# Side-chain changes in a nanobody directed at a sarcosine oxidase gamma subunit

The surface covered by this nanobody (VHH) consists of a short helix, the loop that follows it and the beginning of a strand. It belongs to a sarcosine oxidase subunit gamma family protein from Hyphomicrobiales. All structures and binding effects described here are computed, not measured.

Target sequence: MADIALAERRQKQGGRKAAAGNVTLTAASPASRLALRAPEPSLGPLSRALGMTLPTTAKTSATSANRRRHSLWLGPDEWLVIDENGADLVAECATSNSLCSAVDVSHRNVAILVDGVGAAACINAGCPQDLSLETFPAGGCSRTVLGKIEVVLFRTAETAFRVEVWRSFSDYAWDFLEDAARDS

Starting nanobody: QVQLVESGGGLVQAGGSLRLSCAASRYVKNILLTAWFRRAPGKEREFVAAISWKNDSTYYADSVKGRFTISRDHAKNTVSLQMNSLRPEDTAVYYCAIAILTRNYRGRNSFNYWGQGTRVTVSA

Structure prediction before any mutation:
Amino acid sequence: MADIALAERRQKQGGRKAAAGNVTLTAASPASRLALRAPEPSLGPLSRALGMTLPTTAKTSATSANRRRHSLWLGPDEWLVIDENGADLVAECATSNSLCSAVDVSHRNVAILVDGVGAAACINAGCPQDLSLETFPAGGCSRTVLGKIEVVLFRTAETAFRVEVWRSFSDYAWDFLEDAARDS
Amino acid sequence: QVQLVESGGGLVQAGGSLRLSCAASRYVKNILLTAWFRRAPGKEREFVAAISWKNDSTYYADSVKGRFTISRDHAKNTVSLQMNSLRPEDTAVYYCAIAILTRNYRGRNSFNYWGQGTRVTVSA
């Protein structure tokens, strides 16, 4: 009774929530998202325009000074940039006047926040990647799978993950993680 | 052929004001930003200000924040740069530029169309 009422109040503030075992699932608040591809000479100008370094080490991320923007390395010339304040990331990249492909994917994706001491185990139910802190530390990111779908996995803290998924697969991802949390 | 025409440049004393204007000779589809860049003698071209055609959000280089204001006239589809509290270091040729959205990585710079520039000279 109390747990249900508490979950409903939190849904009004941050979106859908569920709790099971040692895991809390939260539908993330809206964010701006940019799919960015760029050649090496453009990284300096683009980093200045975005106000943050575009990381060049595989499976790492960078975070802005205000900690509201994150750039996730997805490949040698590919990043996902997420801004929790909703900035127009395409417009910002354009001010660099540098060669790149910048595509707004804010509405293509949604995100599920997976928090708690059971978070890694919950995700591992559908993601075969080694999620130990030694192998996938805080700040680590990876294009990977969750069950039958592709996701971008971002470890935001020791027991916290952001799972980026295409909007059309959001119900599948939520149900999968909710079931995994119950079985953990 | 799209031509961007800047106007409003000239000579002004430090502390003074100028208003630059930019108009396109024909319709440009899918504009993301109209922007002003400037080039001082012996320096690289630098970003000054931009305005989004999507939602009129504005962007400014740190060196001009609080002194310059970019705006768009929706009726005329022109873009203006109001330059207040001008300093000698603002002396440059000012260029209007338009960025359109590209879906193709194939090496295109963000800004597709450029004007010929208008000279702004700020005397001490």

Numbering is sequential along each chain and follows no antibody scheme. The target helix spans Val90 to Thr95, and the loop includes Asn97 to Cys100. In the starting model, all three of the binder's complementarity-determining regions (CDRs) meet this surface, while its framework residues Phe37 and Phe47 lie against target Asn97 and Thr95, respectively. Each trial applies script-selected changes to the incumbent, the best binder design so far, and is judged against it.

## 1. Leu33Val

Leu33Val is predicted to be harmful. In the incumbent, this CDR1 leucine rests on target Ala91, whereas the variant cannot be placed reliably on the target. Valine is shorter and branches closer to the backbone, so it may fail to reach the small alanine side chain.

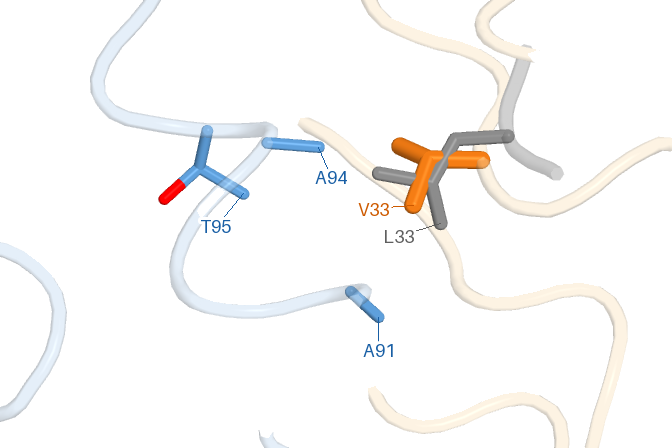
Leu33Val near target Ala91, Ala94 and Thr95, with the old side chain gray, the new one orange and target residues blue. Dashes in these pictures mark polar contacts in a single prediction; the text goes by what most predictions agree on, which may be fewer bonds.

## 2. Arg108Trp and Phe111His

Arg108Trp with Phe111His gives a poorer predicted binder. In CDR3, Arg108 only grazes target Ser98 and Leu99, while Phe111 sits against Ala94 and Asn97. The variant has no dependable binding geometry. A smaller, more polar histidine may replace the phenyl ring poorly, although the two changes cannot be separated.

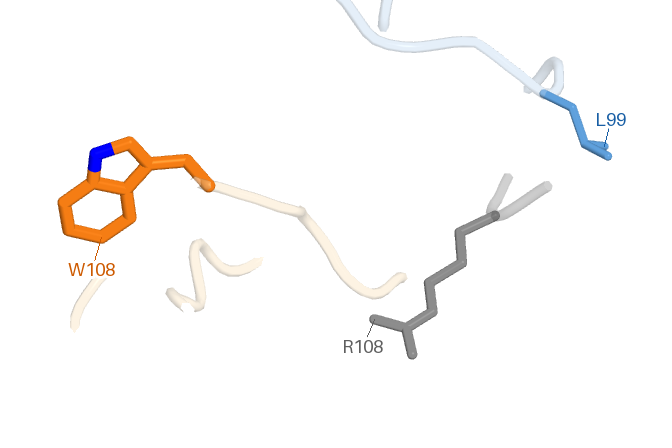
Arg108Trp beside target Leu99, with the variant superimposed on the incumbent's pose.

## 3. Leu32Ala

The calculation disfavors Leu32Ala. Like its CDR1 neighbor, Leu32 covers target Ala91. Trimming it to a methyl group plausibly removes nonpolar contact with the helix, but the variant's placement is too uncertain to confirm this.

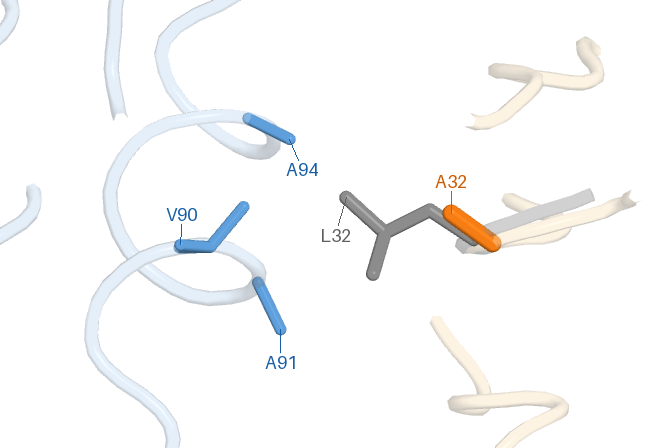
Leu32Ala overlaid on the incumbent's pose, near target Val90, Ala91 and Ala94.

## 4. Arg103Asn and Phe111Thr

Together, Arg103Asn and Phe111Thr are computed to be unfavorable. Binder Arg103 has no persistent target contact, whereas Phe111 meets target Ala94 and Asn97. Loss of the aromatic ring is therefore the likelier cause, though neither change is isolated here and no reliable complex emerges.

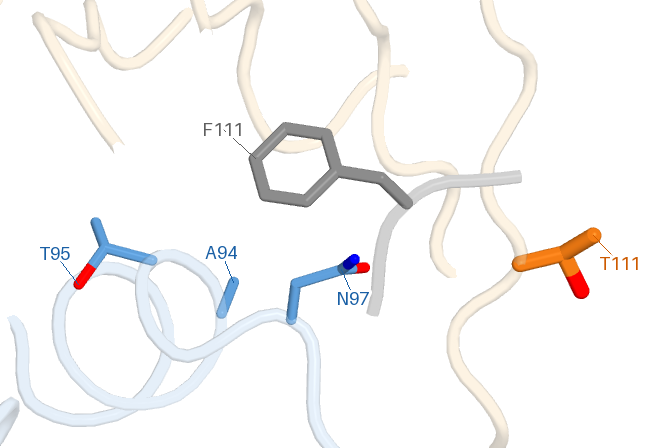
Phe111Thr in the incumbent's pose, with target Ala94, Thr95 and Asn97.

## 5. Ser110Tyr

Ser110Tyr makes the nanobody less likely to bind, by the model. This CDR3 serine sits against target Ala94 and forms a hydrogen bond with its backbone. The variant's contacts are unresolved, but a tyrosine ring probably cannot fit so close to the end of the helix or put its hydroxyl in the same place.

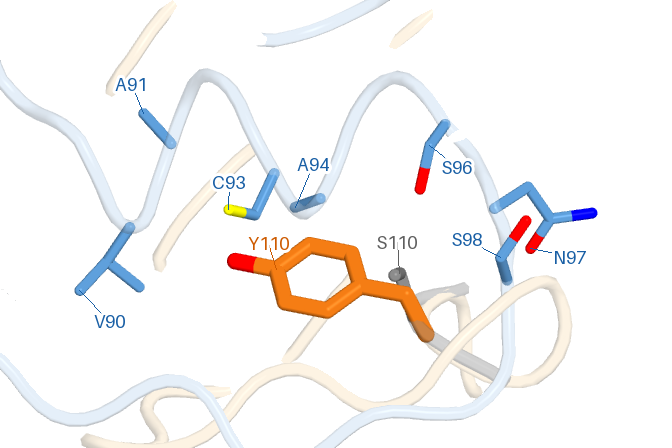
Ser110Tyr superimposed on the incumbent's pose, among target residues including Cys93, Ala94 and Asn97.

## 6. Tyr59Asn and Leu101Phe

The combination of Tyr59Asn and Leu101Phe is predicted to be harmful. Tyr59, in CDR2, lies across target Ala91 and Glu92, while Leu101, in CDR3, has no consistent partner. The variant is not docked with confidence. Asparagine may be too small to cover the helix, although the added phenylalanine could also contribute.

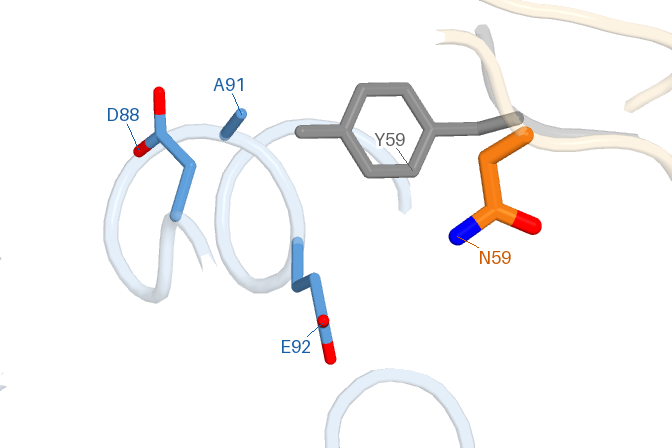
Tyr59Asn overlaid on the incumbent's pose, near target Asp88, Ala91 and Glu92.

## 7. Gly107Tyr and Phe111Lys

Gly107Tyr with Phe111Lys is disfavored by the calculation. Binder Gly107 originally brushes target Leu99, and Phe111 contacts Ala94 and Asn97; neither replacement can be located reliably. A flexible, charged lysine seems ill suited to a site occupied by a nonpolar ring, but an effect of replacing the glycine cannot be excluded.

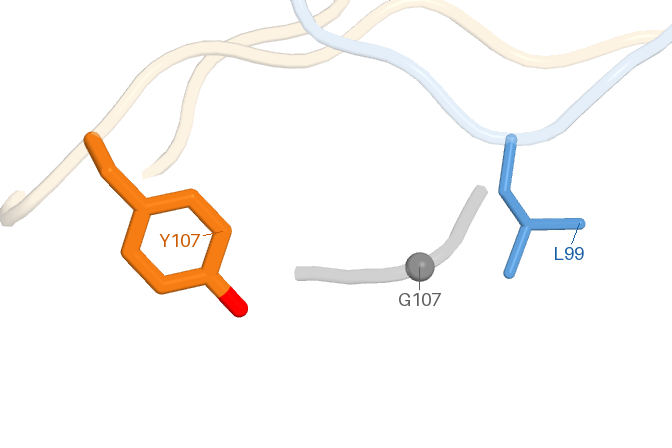
Gly107Tyr beside target Leu99, shown in the incumbent's pose.

## 8. Ser110Gly

Ser110Gly yields a poorer predicted binder. Glycine lacks the side chain that serine sets against target Ala94, and the model finds no convincing arrangement for the variant. Since tyrosine also fares poorly, the position appears to prefer a small side chain capable of hydrogen bonding. Glycine may also loosen CDR3.

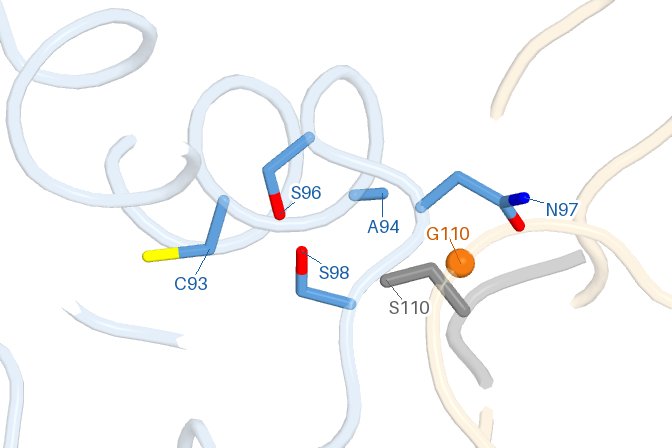
Ser110Gly with target Cys93, Ala94, Ser96, Asn97 and Ser98.

## 9. Phe111Trp

Phe111Trp is computed to be unfavorable. The phenyl ring's contacts with target Ala94 and Asn97 give way to an uncertain interface. This single change suggests that aromatic character alone is insufficient, perhaps because the larger indole fits poorly where the target helix meets the loop.

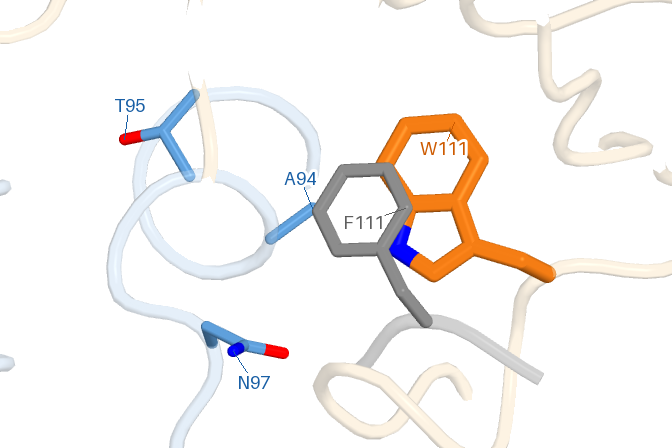
Phe111Trp near target Ala94, Thr95 and Asn97.

## 10. Ser52Gln and Tyr105Phe

With Ser52Gln and Tyr105Phe, the design is less likely to bind, by the model. Ser52 in CDR2 has no stable target contact, while Tyr105 in CDR3 leans on target Cys100. Without a trustworthy pose for the variant, either the missing tyrosine hydroxyl or the added bulk in CDR2 could be responsible. The starting design remains the incumbent.

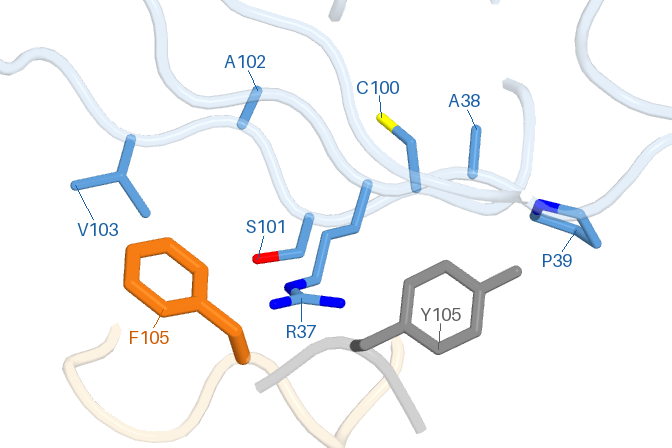
Tyr105Phe overlaid on the incumbent's pose, near target residues including Arg37, Pro39, Cys100 and Val103.

## 11. Asn112Gln

Asn112Gln is strongly favored by the calculation and is carried forward. Neither amide makes a lasting target contact from this CDR3 position. The difference appears elsewhere, as binder Tyr105 leaves target Cys100 and settles against Val90 on the helix. One extra methylene may alter how CDR3 sits and so offer the ring a better nonpolar partner, but the contacts do not establish that mechanism.

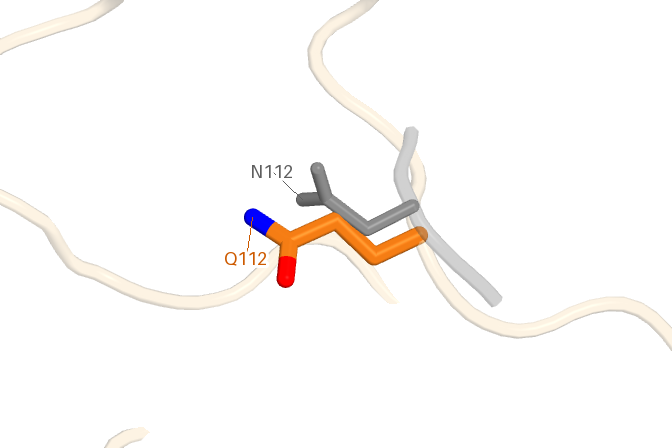
Asn112Gln, with no target residue near enough to be drawn.

## 12. Tyr59Gln

Tyr59Gln gives a far poorer predicted binder than the new incumbent. There, Tyr59 rests on target Glu92 and Thr95, whereas the variant has no well-defined placement. Glutamine retains hydrogen-bonding ability, so the result suggests that the broad ring is what suits this face of the helix.

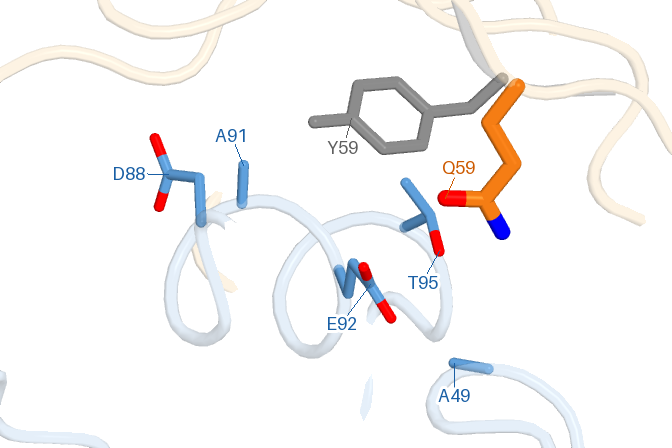
Tyr59Gln in the incumbent's pose, near target residues including Ala91, Glu92 and Thr95.

## 13. Phe111Thr

On its own, Phe111Thr is predicted to be very harmful. The incumbent's Phe111 lies against target Asn97 and hydrogen-bonds to it through the binder backbone. Threonine could in principle keep that bond, yet no reliable complex is obtained. The ring may be needed both to cover the target and to position the main chain.

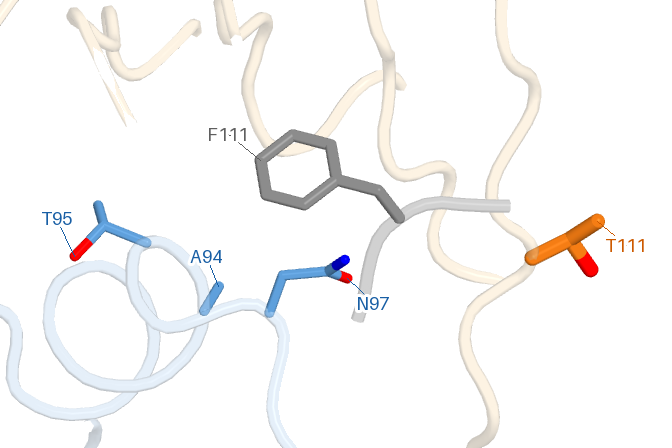
Phe111Thr superimposed on the incumbent's pose, with target Ala94, Thr95 and Asn97.

## 14. Tyr59Arg and Asn109Leu

The calculation strongly disfavors Tyr59Arg combined with Asn109Leu. Both remove a contacting side chain, since Tyr59 meets target Glu92 and Thr95 and Asn109 in CDR3 meets target Asn97. The variant's own contacts are uncertain. Loss of the tyrosine ring would be consistent with trial 12, though the leucine may share responsibility.

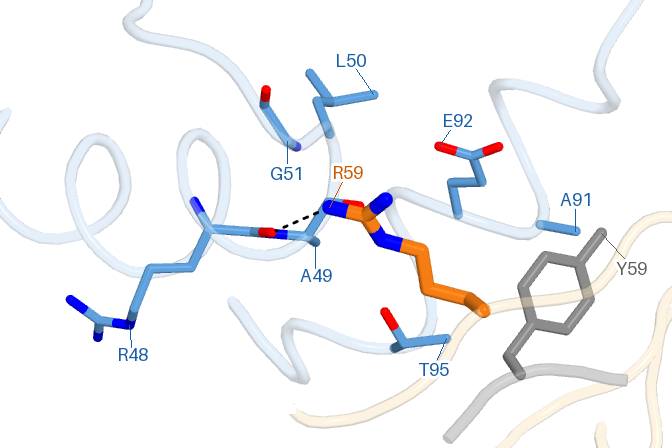
Tyr59Arg among target residues including Ala49, Ala91, Glu92 and Thr95.

## 15. Gly107Ile and Arg108Tyr

Gly107Ile and Arg108Tyr together are predicted to be helpful, and both join Gln112 in the incumbent. Gly107 skims target Leu99 and Cys100, and isoleucine extends this light contact to Ser98. Arg108 grazes target Ser98, Leu99 and Cys100, whereas tyrosine grazes Asn97, Ser98 and Leu99. Binder Phe111 also gains contact with target Ala94. Because both new side chains remain peripheral, the benefit may come from a better seated CDR3, and neither change can be credited alone.

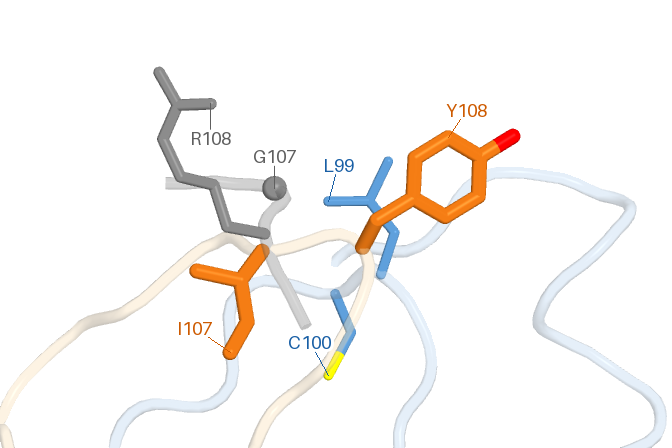
Gly107Ile and Arg108Tyr beside target Leu99 and Cys100.

## 16. Arg103Met

Arg103Met is computed to be unfavorable. The CDR3 arginine makes glancing contact with target Val103, while methionine has no regular partner, and binder Phe111 loses its contact with target Ala94. Arginine may suit this largely unengaged position through its charge or its influence on loop shape; the small contact differences do not clearly explain the result.

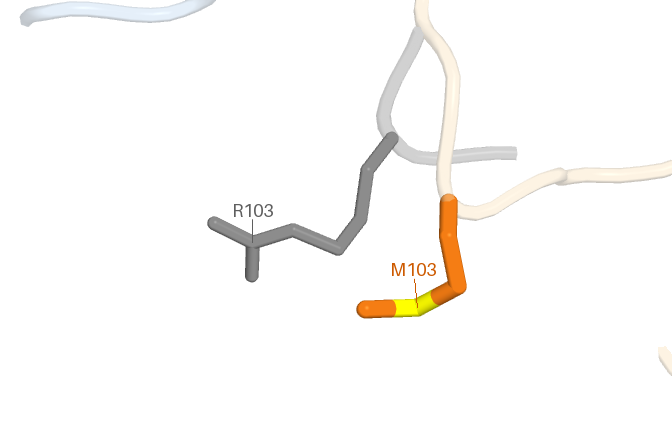
Arg103Met with the earlier binder superimposed on the new pose and no target residue close enough to draw.

## 17. Asn109Pro

Asn109Pro is predicted to be harmless but brings no clear gain, so it is not retained. Asparagine and proline both touch target Asn97 only lightly, and CDR3 apparently tolerates proline's restricted backbone here. Binder Phe111 again loses contact with target Ala94, which suggests that this contact alone does not account for the preceding two outcomes.

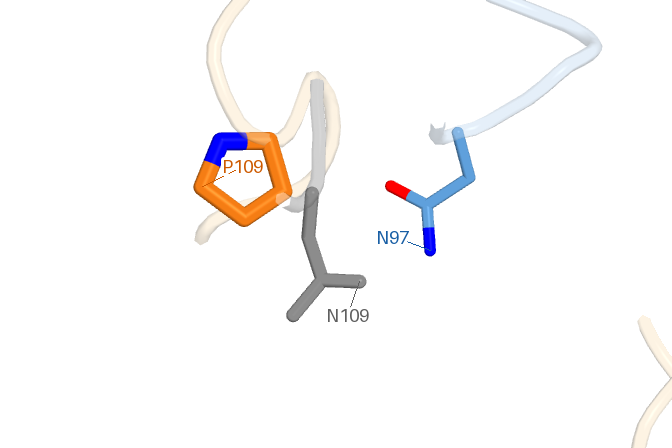
Asn109Pro next to target Asn97.

## 18. Tyr59Arg and Ser110Gly

Tyr59Arg with Ser110Gly leaves the design much less likely to bind, by the model. Tyr59 covers target Ala91, Glu92 and Thr95. Arginine instead forms a salt bridge with Glu92, lies against target Ala49 and hydrogen-bonds to its backbone. Meanwhile, Ser110 rests on target Ala94 and makes a main-chain hydrogen bond to Asn97, whereas glycine scarcely reaches either. The new polar interactions apparently fail to offset the lost contacts, although the cost cannot be divided between the changes.

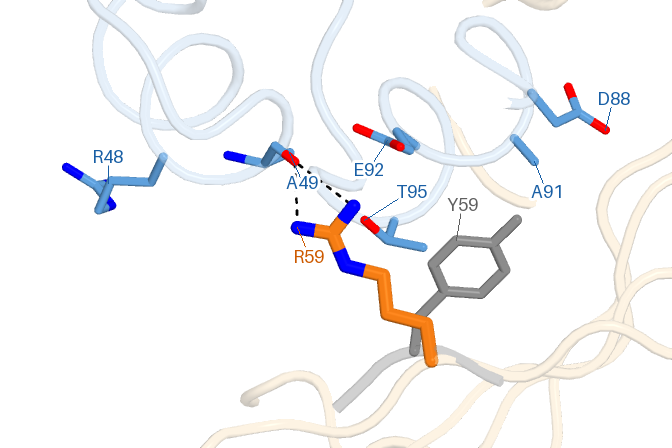
Tyr59Arg with target Arg48, Ala49, Asp88, Ala91, Glu92 and Thr95.

## The best design and the preferences of the site

The best design of the series is that of trial 15, carrying Gly107Ile, Arg108Tyr and Asn112Gln. It is a far better predicted binder than the starting nanobody, and its interface is modelled with moderate confidence.

Final nanobody: QVQLVESGGGLVQAGGSLRLSCAASRYVKNILLTAWFRRAPGKEREFVAAISWKNDSTYYADSVKGRFTISRDHAKNTVSLQMNSLRPEDTAVYYCAIAILTRNYRIYNSFQYWGQGTRVTVSA

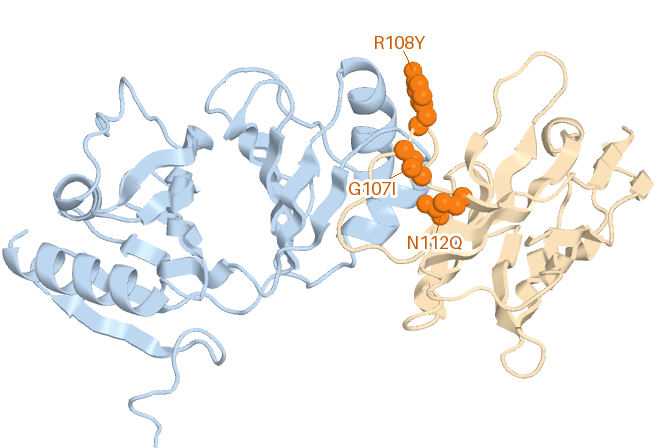
The whole final complex, with the target pale blue, the binder pale orange and the side chains from Gly107Ile, Arg108Tyr and Asn112Gln as orange spheres.

The predictions favor a binder that covers the target helix with nonpolar and aromatic side chains and holds the adjoining Asn97 through backbone hydrogen bonds. Binder Leu32 and Leu33 meet target Ala91, Tyr59 spans Ala91, Glu92 and Thr95, and Tyr105 rests on Val90. Framework Phe37 and Phe47, which no trial varies, contact target Asn97 and Thr95. Binder Ser110 and Phe111 each lie against target Ala94 and bond to Asn97 through their main chains.

Among the variants examined, the calculation prefers full-length leucines at binder positions 32 and 33, a tyrosine ring at 59, a small polar serine at 110 and a phenyl ring at 111. Around this core it favors glutamine at 112, the pairing of Ile107 with Tyr108, and arginine over methionine at 103, possibly through their effects on CDR3 shape. It disfavors shortening the leucines, trading Tyr59 for a polar or charged chain, enlarging or removing the side chain of Ser110, and replacing Phe111 with a larger or more polar residue.